A binder for the DUF2917 domain-containing protein from Duganella faces a surface of mixed chemistry. Aromatic and aliphatic side chains lie among acids, bases and amides, spread over strands and loops. Covering the greasy groups is favorable, but any polar group that loses its water in the process needs a new partner.

The target sequence is: MKPQLISVQQGQAEYRLSENHPLRIAHAAGRRIECLDGTAWITAYNEKTDFVLRRGQSFEVPNDGLMLIEAVGASMVRVRLPAARPSRFRRAVGFLLRN

The starting minibinder, 94 residues long, is: HELLRRSPREAVELLRRWAEVAGEELAEDAEDAEDAGEWLASRVVSRAEYFVSLRPYAERFRRAMERVPPSSDPRELLAGRVEAVKRVLEEALQ

The two are predicted to dock like this:
Amino acid sequence: MKPQLISVQQGQAEYRLSENHPLRIAHAAGRRIECLDGTAWITAYNEKTDFVLRRGQSFEVPNDGLMLIEAVGASMVRVRLPAARPSRFRRAVGFLLRN
Amino acid sequence: HELLRRSPREAVELLRRWAEVAGEELAEDAEDAEDAGEWLASRVVSRAEYFVSLRPYAERFRRAMERVPPSSDPRELLAGRVEAVKRVLEEALQ
Repeated sequence: MKPQLISVQQGQAEYRLSENHPLRIAHAAGRRIECLDGTAWITAYNEKTDFVLRRGQSFEVPNDGLMLIEAVGASMVRVRLPAARPSRFRRAVGFLLRN
Repeated sequence: HELLRRSPREAVELLRRWAEVAGEELAEDAEDAEDAGEWLASRVVSRAEYFVSLRPYAERFRRAMERVPPSSDPRELLAGRVEAVKRVLEEALQ
């Protein structure tokens, strides 16, 4: 099942994820990814390691390159704007329309 | 690694799909083919090492992707490396 956009409000979006269907994000440097349920496996372009988030953990997007978020089993994640970095928000909006 | 204890067939499908998506999406955004190709190789090897059934193949994935001819076109290089990954995955199921 492809990533399902559940809600969008106030500079954030929430997605339900399933295995084998990564959520694709780009141009999102400075946004924060929160794992709301389950486990999320994150891989970001130019990063040397992957990140595995469990419920309650979060991750700051390190650059504007491609980022893939995959569920381990099932997951729900929140992508939100940074409190201190508003100048990059336009590209993040364009990215969300691709899914 | 315990979060990724999957049957060989499930692990193969998860890595195959991830590599396909990563290759396609990065080809649209990448500016430097060499950097993109190295990133894809690094991430495939790292993900293979997370799966118990694929860990023995980690070096084989790297070698197969390194044999793909160099190209300054990210789309060509990444597509080739994704196909190389698929061939190793087929061997892992045999």

Every structure and outcome here reflects how a computational model sees the interface, and none is a laboratory measurement. Each candidate carries one or more swaps made in the running best, which at first is the starting design. Target residues are always identified as such, and all others belong to the binder.

## Candidate 1: position 51

The p.Phe51Ile variant is predicted to associate with the target less readily than the running best. Phe51, in a loop, rests against target Trp41, while the isoleucine variant cannot be placed reliably. A flat ring probably covers the indole better than a branched chain can. Phe51 stays.

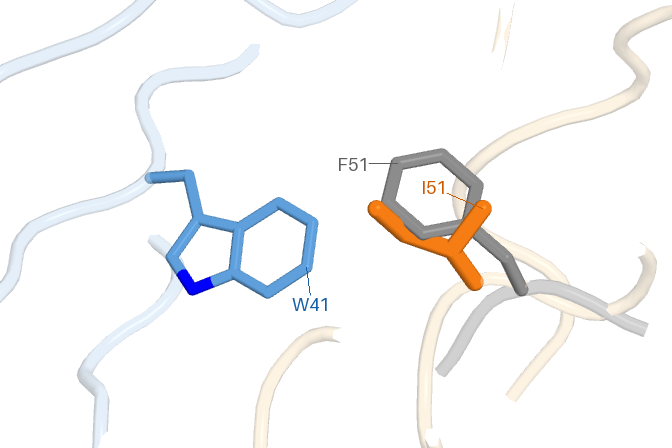
The p.Phe51Ile swap beside target Trp41, with the old side chain in gray, the new one in orange and the target in blue. Throughout, dashed lines are the polar contacts of just the one model drawn; the text counts only contacts that most of the models share.

## Candidate 2: position 25

Upon p.Glu25Asp, the complex is predicted to form less readily. Glu25, on helix 1, lies against target Arg24 and Leu66 and makes a salt bridge with that arginine. The variant's geometry is uncertain, but aspartate keeps the charge and is a methylene shorter, so reach seems to matter. Glu25 is kept.

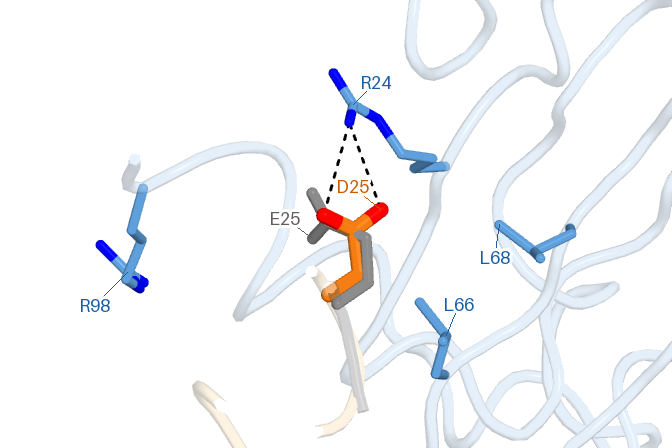
The p.Glu25Asp swap among target Arg24, Leu66, Leu68 and Arg98.

## Candidate 3: position 47

The sequence containing p.Arg47Asp is predicted to bind far more loosely. From helix 2, Arg47 leans on target Trp41, hydrogen-bonds to target Thr43 and pairs with target Asp50 and Glu70. No dependable arrangement emerges for aspartate, which would presumably bring a negative charge toward those acids. The swap is dropped.

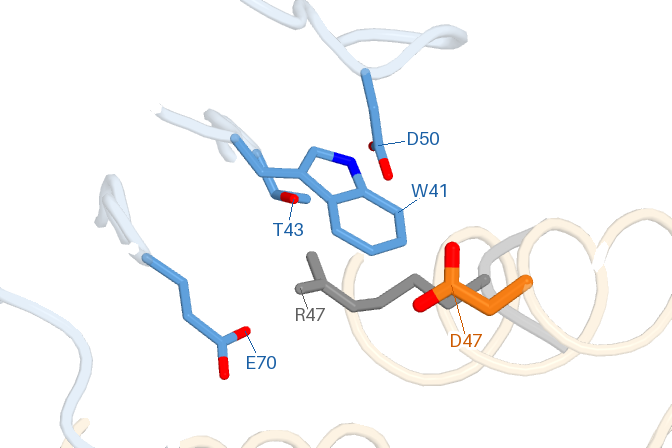
The p.Arg47Asp variant laid onto the earlier pose, with target Trp41, Thr43, Asp50 and Glu70.

## Candidate 4: position 17

The p.Arg17Thr variant is expected to associate more readily than the running best. Arg17, on helix 1, touches target Asn20 and hydrogen-bonds to its backbone. Threonine stays in contact but bonds to the side chain, suggesting that a compact polar group suits this amide. Elsewhere, Trp39 gains a hydrogen bond to the backbone of target Glu47. This candidate becomes the running best.

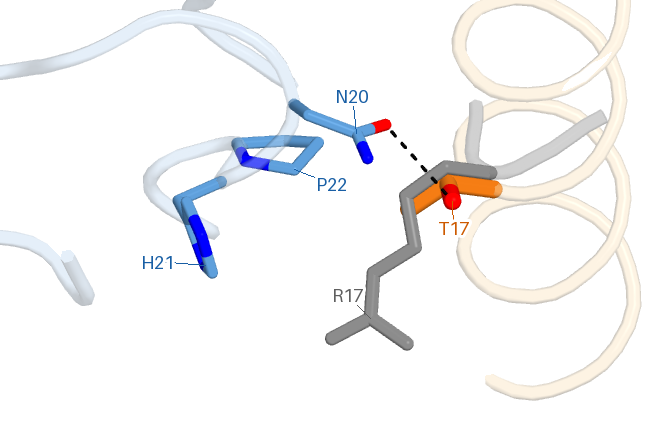
The p.Arg17Thr swap beside target Asn20, His21 and Pro22.

## Candidate 5: position 22

Upon p.Ala22Ser, the modelled complex forms far less readily. Ala22, on helix 1, only grazes target Leu66 and Leu68, and the variant has no trustworthy placement. Such light contact hardly explains so large a loss, though a hydroxyl may be costly to bury beside leucines. Ala22 remains.

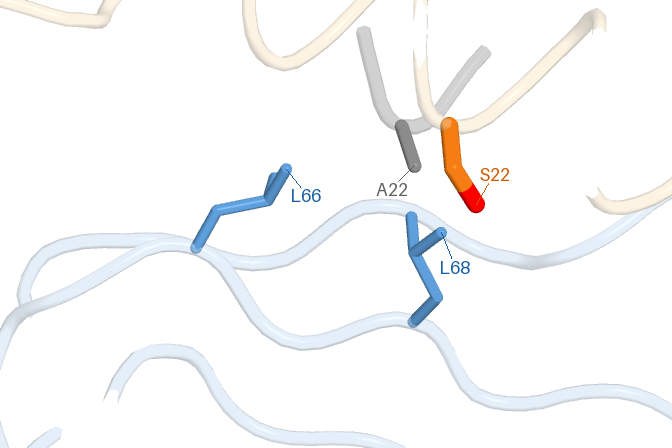
The p.Ala22Ser swap near target Leu66 and Leu68.

## Candidate 6: positions 6 and 13

The sequence containing p.Arg6Leu + p.Glu13Ala is computed to bind more loosely. Loop residue 6 trades a salt bridge with target Glu19 for contact with target Val72, while position 13, on helix 1, only brushes target Asn20 before and after. Trp18 gains a hydrogen bond to target Thr43, but Leu14 leaves target Asn20 and Glu10 ends up near target Glu19. Poorer charge pairing is a plausible cause, although neither swap is isolated. Both are dropped.

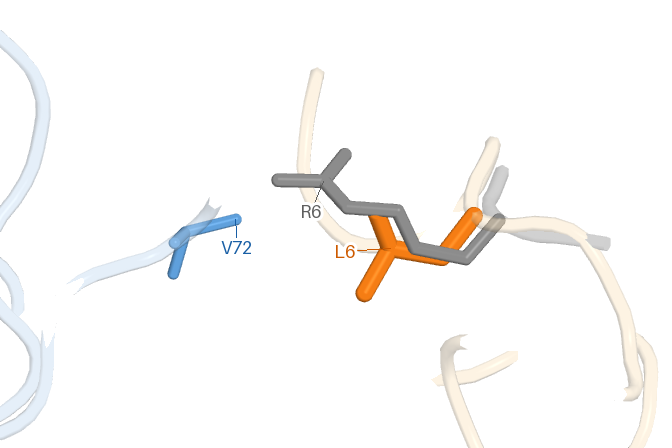
The p.Arg6Leu swap near target Val72, with the old binder laid onto the new pose.

## Candidate 7: positions 17 and 29

The p.Thr17Asn + p.Asp29Trp variant is predicted to associate about as readily as the running best. Asn17 hydrogen-bonds to both the side chain and the backbone of target Asn20. Further along helix 1, Asp29 scarcely reaches target Ala26 and His27, whereas tryptophan covers them and target Leu97. The added contact brings no net gain, so the swaps may be neutral or may cancel. Neither is kept.

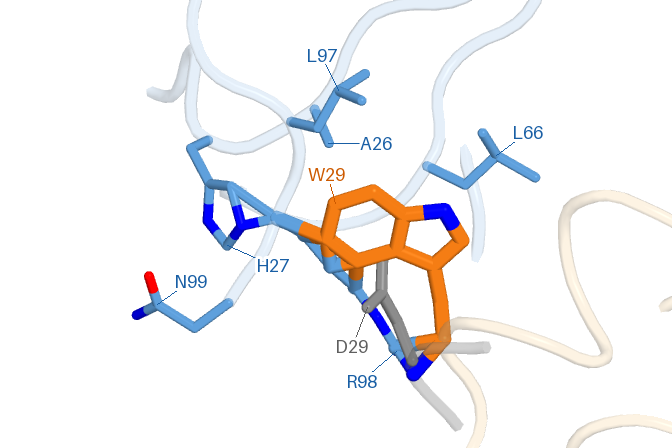
The p.Asp29Trp swap with nearby target residues, including Ala26, His27 and Leu97.

## Candidate 8: position 17

Upon p.Thr17Ser, the complex is expected to form less readily. Serine still touches target Asn20 but bonds to its backbone, as arginine does. Threonine and asparagine both engage the side chain, which therefore looks like the more useful partner. Threonine's methyl may help aim its hydroxyl, and Thr17 stays.

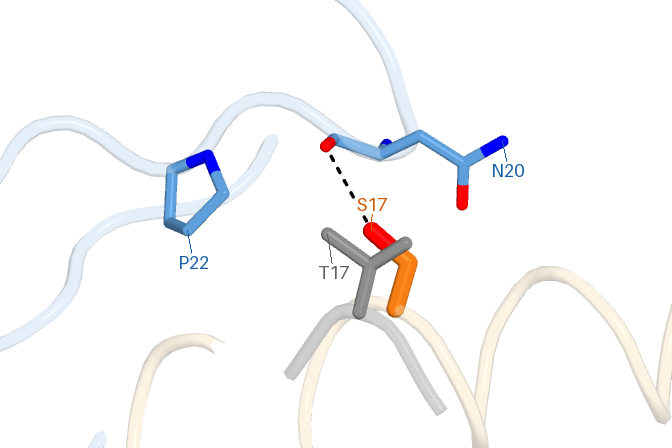
The p.Thr17Ser swap beside target Asn20 and Pro22.

## Candidate 9: positions 29 and 39

The sequence containing p.Asp29Leu + p.Trp39Val is predicted to bind far more loosely. Asp29 makes little contact, but Trp39, on helix 2, spreads over target Thr43, Ala44, Tyr45 and Asn46 and hydrogen-bonds to the target backbone at Ala44 and Glu47. The variant cannot be positioned with confidence. Losing the broad indole is the likelier cause, though the paired swaps leave this unproven. Both are discarded.

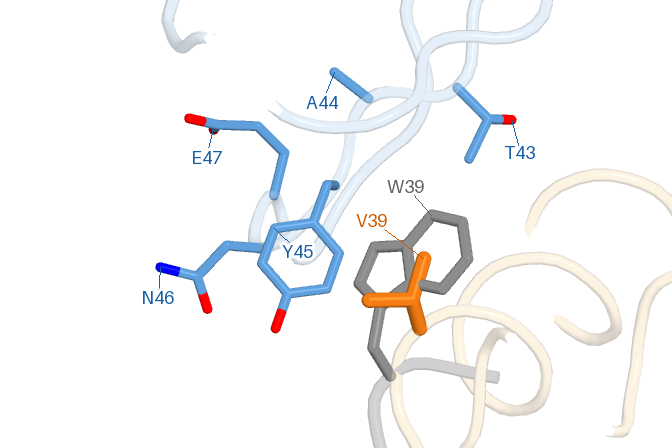
The p.Trp39Val swap against target residues Thr43 through Glu47.

## Candidate 10: position 47

The p.Arg47Tyr variant is computed to associate far less readily than the running best. Tyrosine preserves contact with target Trp41, but the bond to target Thr43 disappears and the salt bridge with target Glu70 becomes a hydrogen bond. Taken with the aspartate result, this suggests that the site needs positive charge as well as packing. Arg47 is retained.

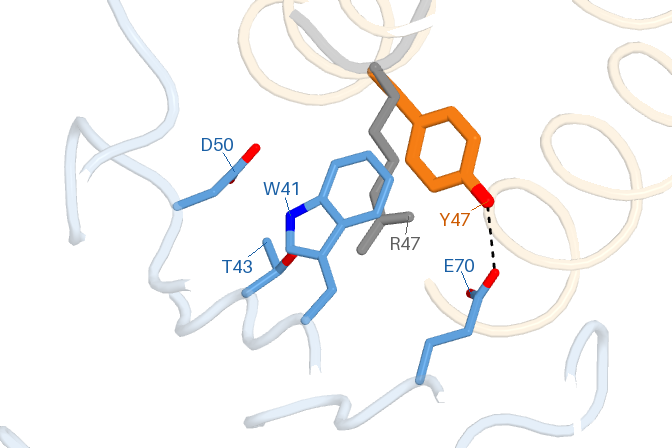
The p.Arg47Tyr swap among target Trp41, Thr43, Asp50 and Glu70.

## Candidate 11: position 26

Upon p.Leu26Phe, the complex is predicted to form far less readily. Leu26, on helix 1, nestles against target Tyr45 and Leu66. The variant's placement is unresolved, but since both side chains are hydrophobic, the larger, rigid ring may simply not fit. Leu26 stays.

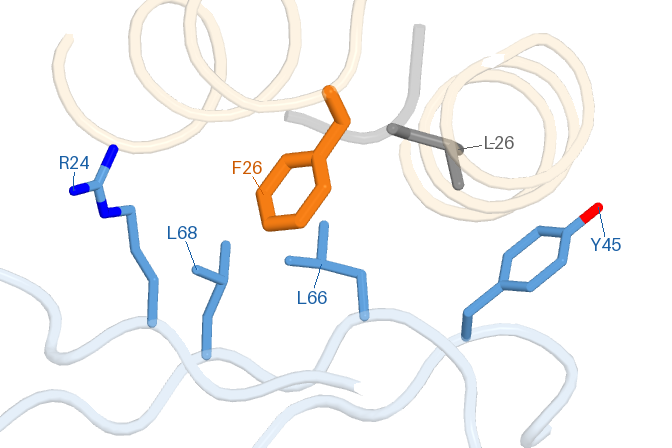
The p.Leu26Phe variant laid onto the earlier pose, with target Arg24, Tyr45, Leu66 and Leu68.

## Candidate 12: positions 6 and 21

The sequence containing p.Arg6Glu + p.Val21Thr is expected to bind far more loosely. Arg6 pairs with target Glu19, and Val21, on helix 1, sits against target Arg24 and Leu68. With no reliable structure for the variant, repulsion between the acids, a hydroxyl on a greasy surface, or both could be responsible. Neither swap goes forward.

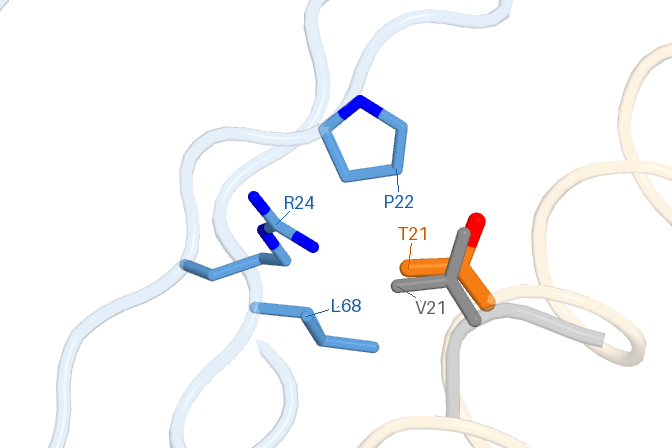
The p.Val21Thr swap near target Pro22, Arg24 and Leu68.

## Candidate 13: position 13

The p.Glu13Ser variant is predicted to associate more readily than the running best. Glu13 only skims target Asn20 in that design, whereas serine hydrogen-bonds to it. A short, neutral side chain probably meets the amide at less cost in lost water and mobility. This candidate, carrying Ser13 and Thr17, becomes the running best.

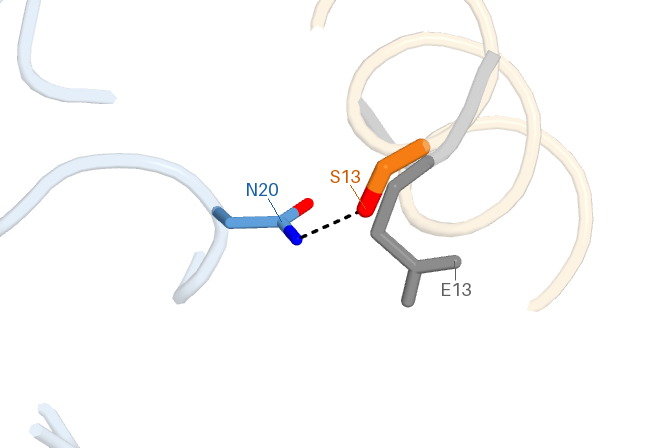
The p.Glu13Ser swap beside target Asn20.

## Candidate 14: positions 14 and 50

Upon p.Leu14Ile + p.Tyr50Ala, the modelled complex forms about as readily. On helix 1, isoleucine keeps leucine's contact with target Asn20 but loses target Glu19. On helix 2, alanine still reaches target Trp41, hinting that the tyrosine ring is dispensable. Glu2 also loses its salt bridge with target Arg54. The running best is unchanged.

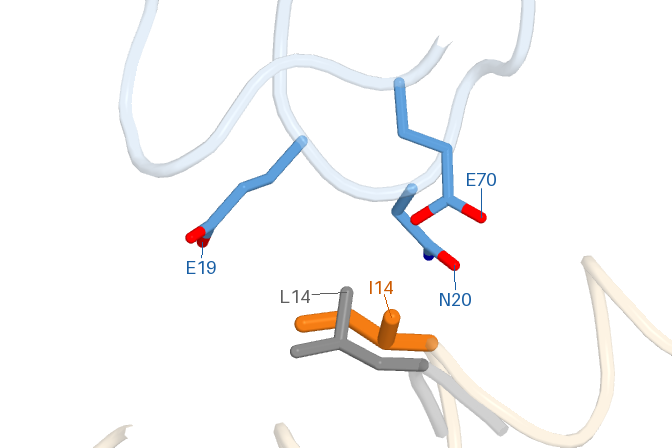
The p.Leu14Ile swap with target Glu19, Asn20 and Glu70.

## Candidate 15: positions 2 and 35

The sequence containing p.Glu2Leu + p.Asp35Lys is predicted to bind more tightly. Loop residue 2 gives up its salt bridge with target Arg54 to settle on target Trp41 and Val52. Position 35, on helix 2, reverses its charge but stays at the fringe, near target Tyr45 and now Asn46. Asp29 also gains a salt bridge with target Arg98, and Tyr50 meets target Asp50. Extra hydrophobic burial is a reasonable explanation, but the credit belongs to the pair, and both swaps enter the running best.

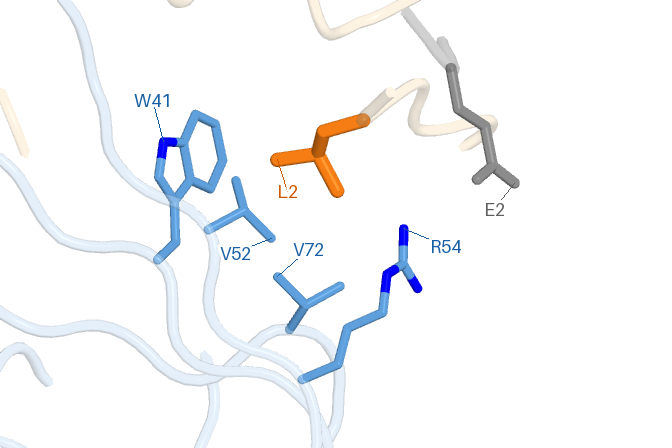
The p.Glu2Leu swap among target Trp41, Val52, Arg54 and Val72.

## Candidate 16: positions 29 and 50

The p.Asp29His + p.Tyr50His variant is expected to associate about as readily as the running best. His29 loses the salt bridge with target Arg98 and finds no lasting partner. His50 keeps target Trp41 but leaves target Asp50, while Leu26 picks up target Leu66. The lost contacts appear to be minor or compensated. Neither swap is adopted.

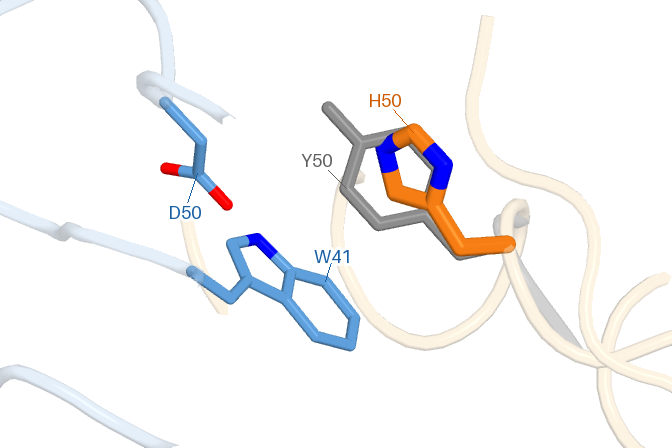
The p.Tyr50His swap beside target Trp41 and Asp50.

## Candidate 17: position 21

Upon p.Val21Gln, the complex is computed to form less readily. Valine now fits against target Pro22, Arg24 and Leu68, of which glutamine keeps only the leucine. Glu25 and Asp29 also lose their salt bridges with target Arg98. A compact nonpolar side chain seems to fill this spot better than a long polar one, so Val21 remains.

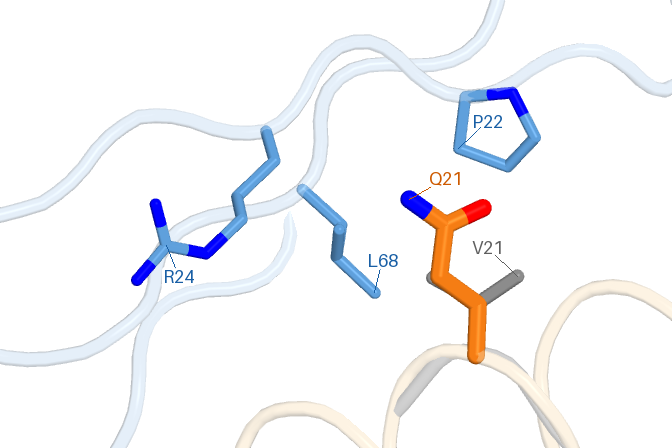
The p.Val21Gln swap near target Pro22, Arg24 and Leu68.

## Candidate 18: positions 18 and 29

The sequence containing p.Trp18Tyr + p.Asp29Trp is predicted to bind far more loosely. On helix 1, Tyr18 keeps tryptophan's contacts with target Thr43 and Leu68 and adds a hydrogen bond to that threonine. However, Arg47 loses its own bond to target Thr43 and its salt bridge with target Asp50. Trp29 exchanges the salt bridge with target Arg98 for contact with target His27. Because Trp29 is tolerated in candidate 7, suspicion falls on Tyr18 disturbing Arg47, though the backgrounds differ. Both swaps are dropped.

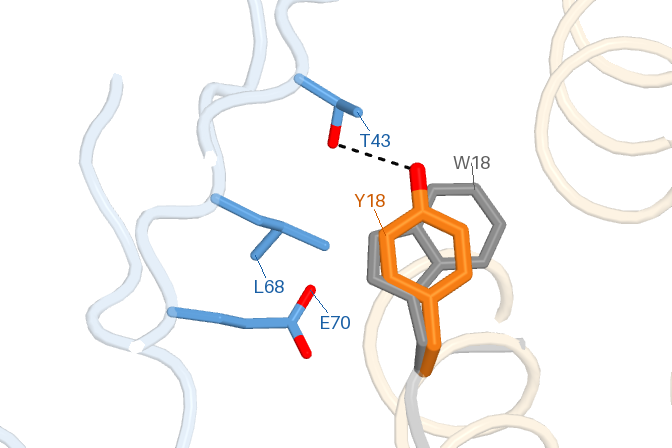
The p.Trp18Tyr swap with target Thr43, Leu68 and Glu70.

## What the predictions favor

The best design overall is candidate 15, which carries p.Glu2Leu + p.Glu13Ser + p.Arg17Thr + p.Asp35Lys. It ranks far above the starting design, and its interface is predicted with confidence.

Its sequence is: HLLLRRSPREAVSLLRTWAEVAGEELAEDAEDAEKAGEWLASRVVSRAEYFVSLRPYAERFRRAMERVPPSSDPRELLAGRVEAVKRVLEEALQ

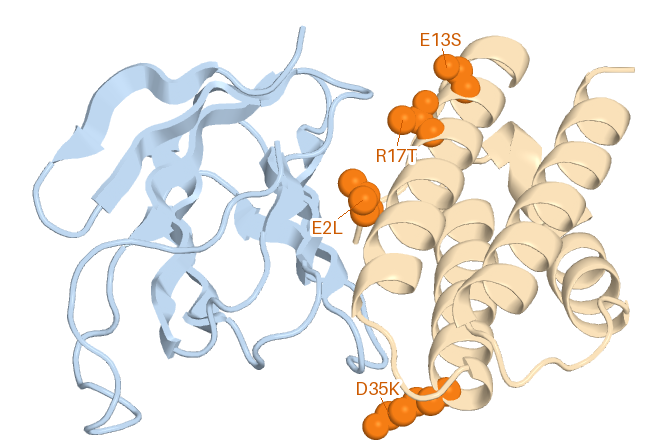
The whole final complex, with the target in pale blue, the binder in pale orange and the side chains that differ from the start as orange spheres.

On helix 2, the predictions favor arginine at 47, facing target Asp50 and Glu70, and probably tryptophan at 39, along target Thr43 to Glu47. Arg43 also pairs with target Asp50, though no candidate tests it. Around target Trp41 they favor nonpolar cover, with phenylalanine at 51 and leucine at 2, the latter tested only together with Lys35.

On helix 1, they favor small polar residues at 13 and 17 that hydrogen-bond to the side chain of target Asn20. The patch around target Leu66 and Leu68 prefers closely fitted nonpolar residues: Val21, Ala22, Leu26 and probably Trp18. Glutamate at 25 has the reach for target Arg24, and arginine at loop position 6 appears to suit target Glu19. Positions 14 and 50, and in some pairings 29, look more tolerant.

The predictions argue against replacing the positive charge at 47, shortening the acid at 25, adding polarity at 21 or 22, or putting a bulky ring at 26.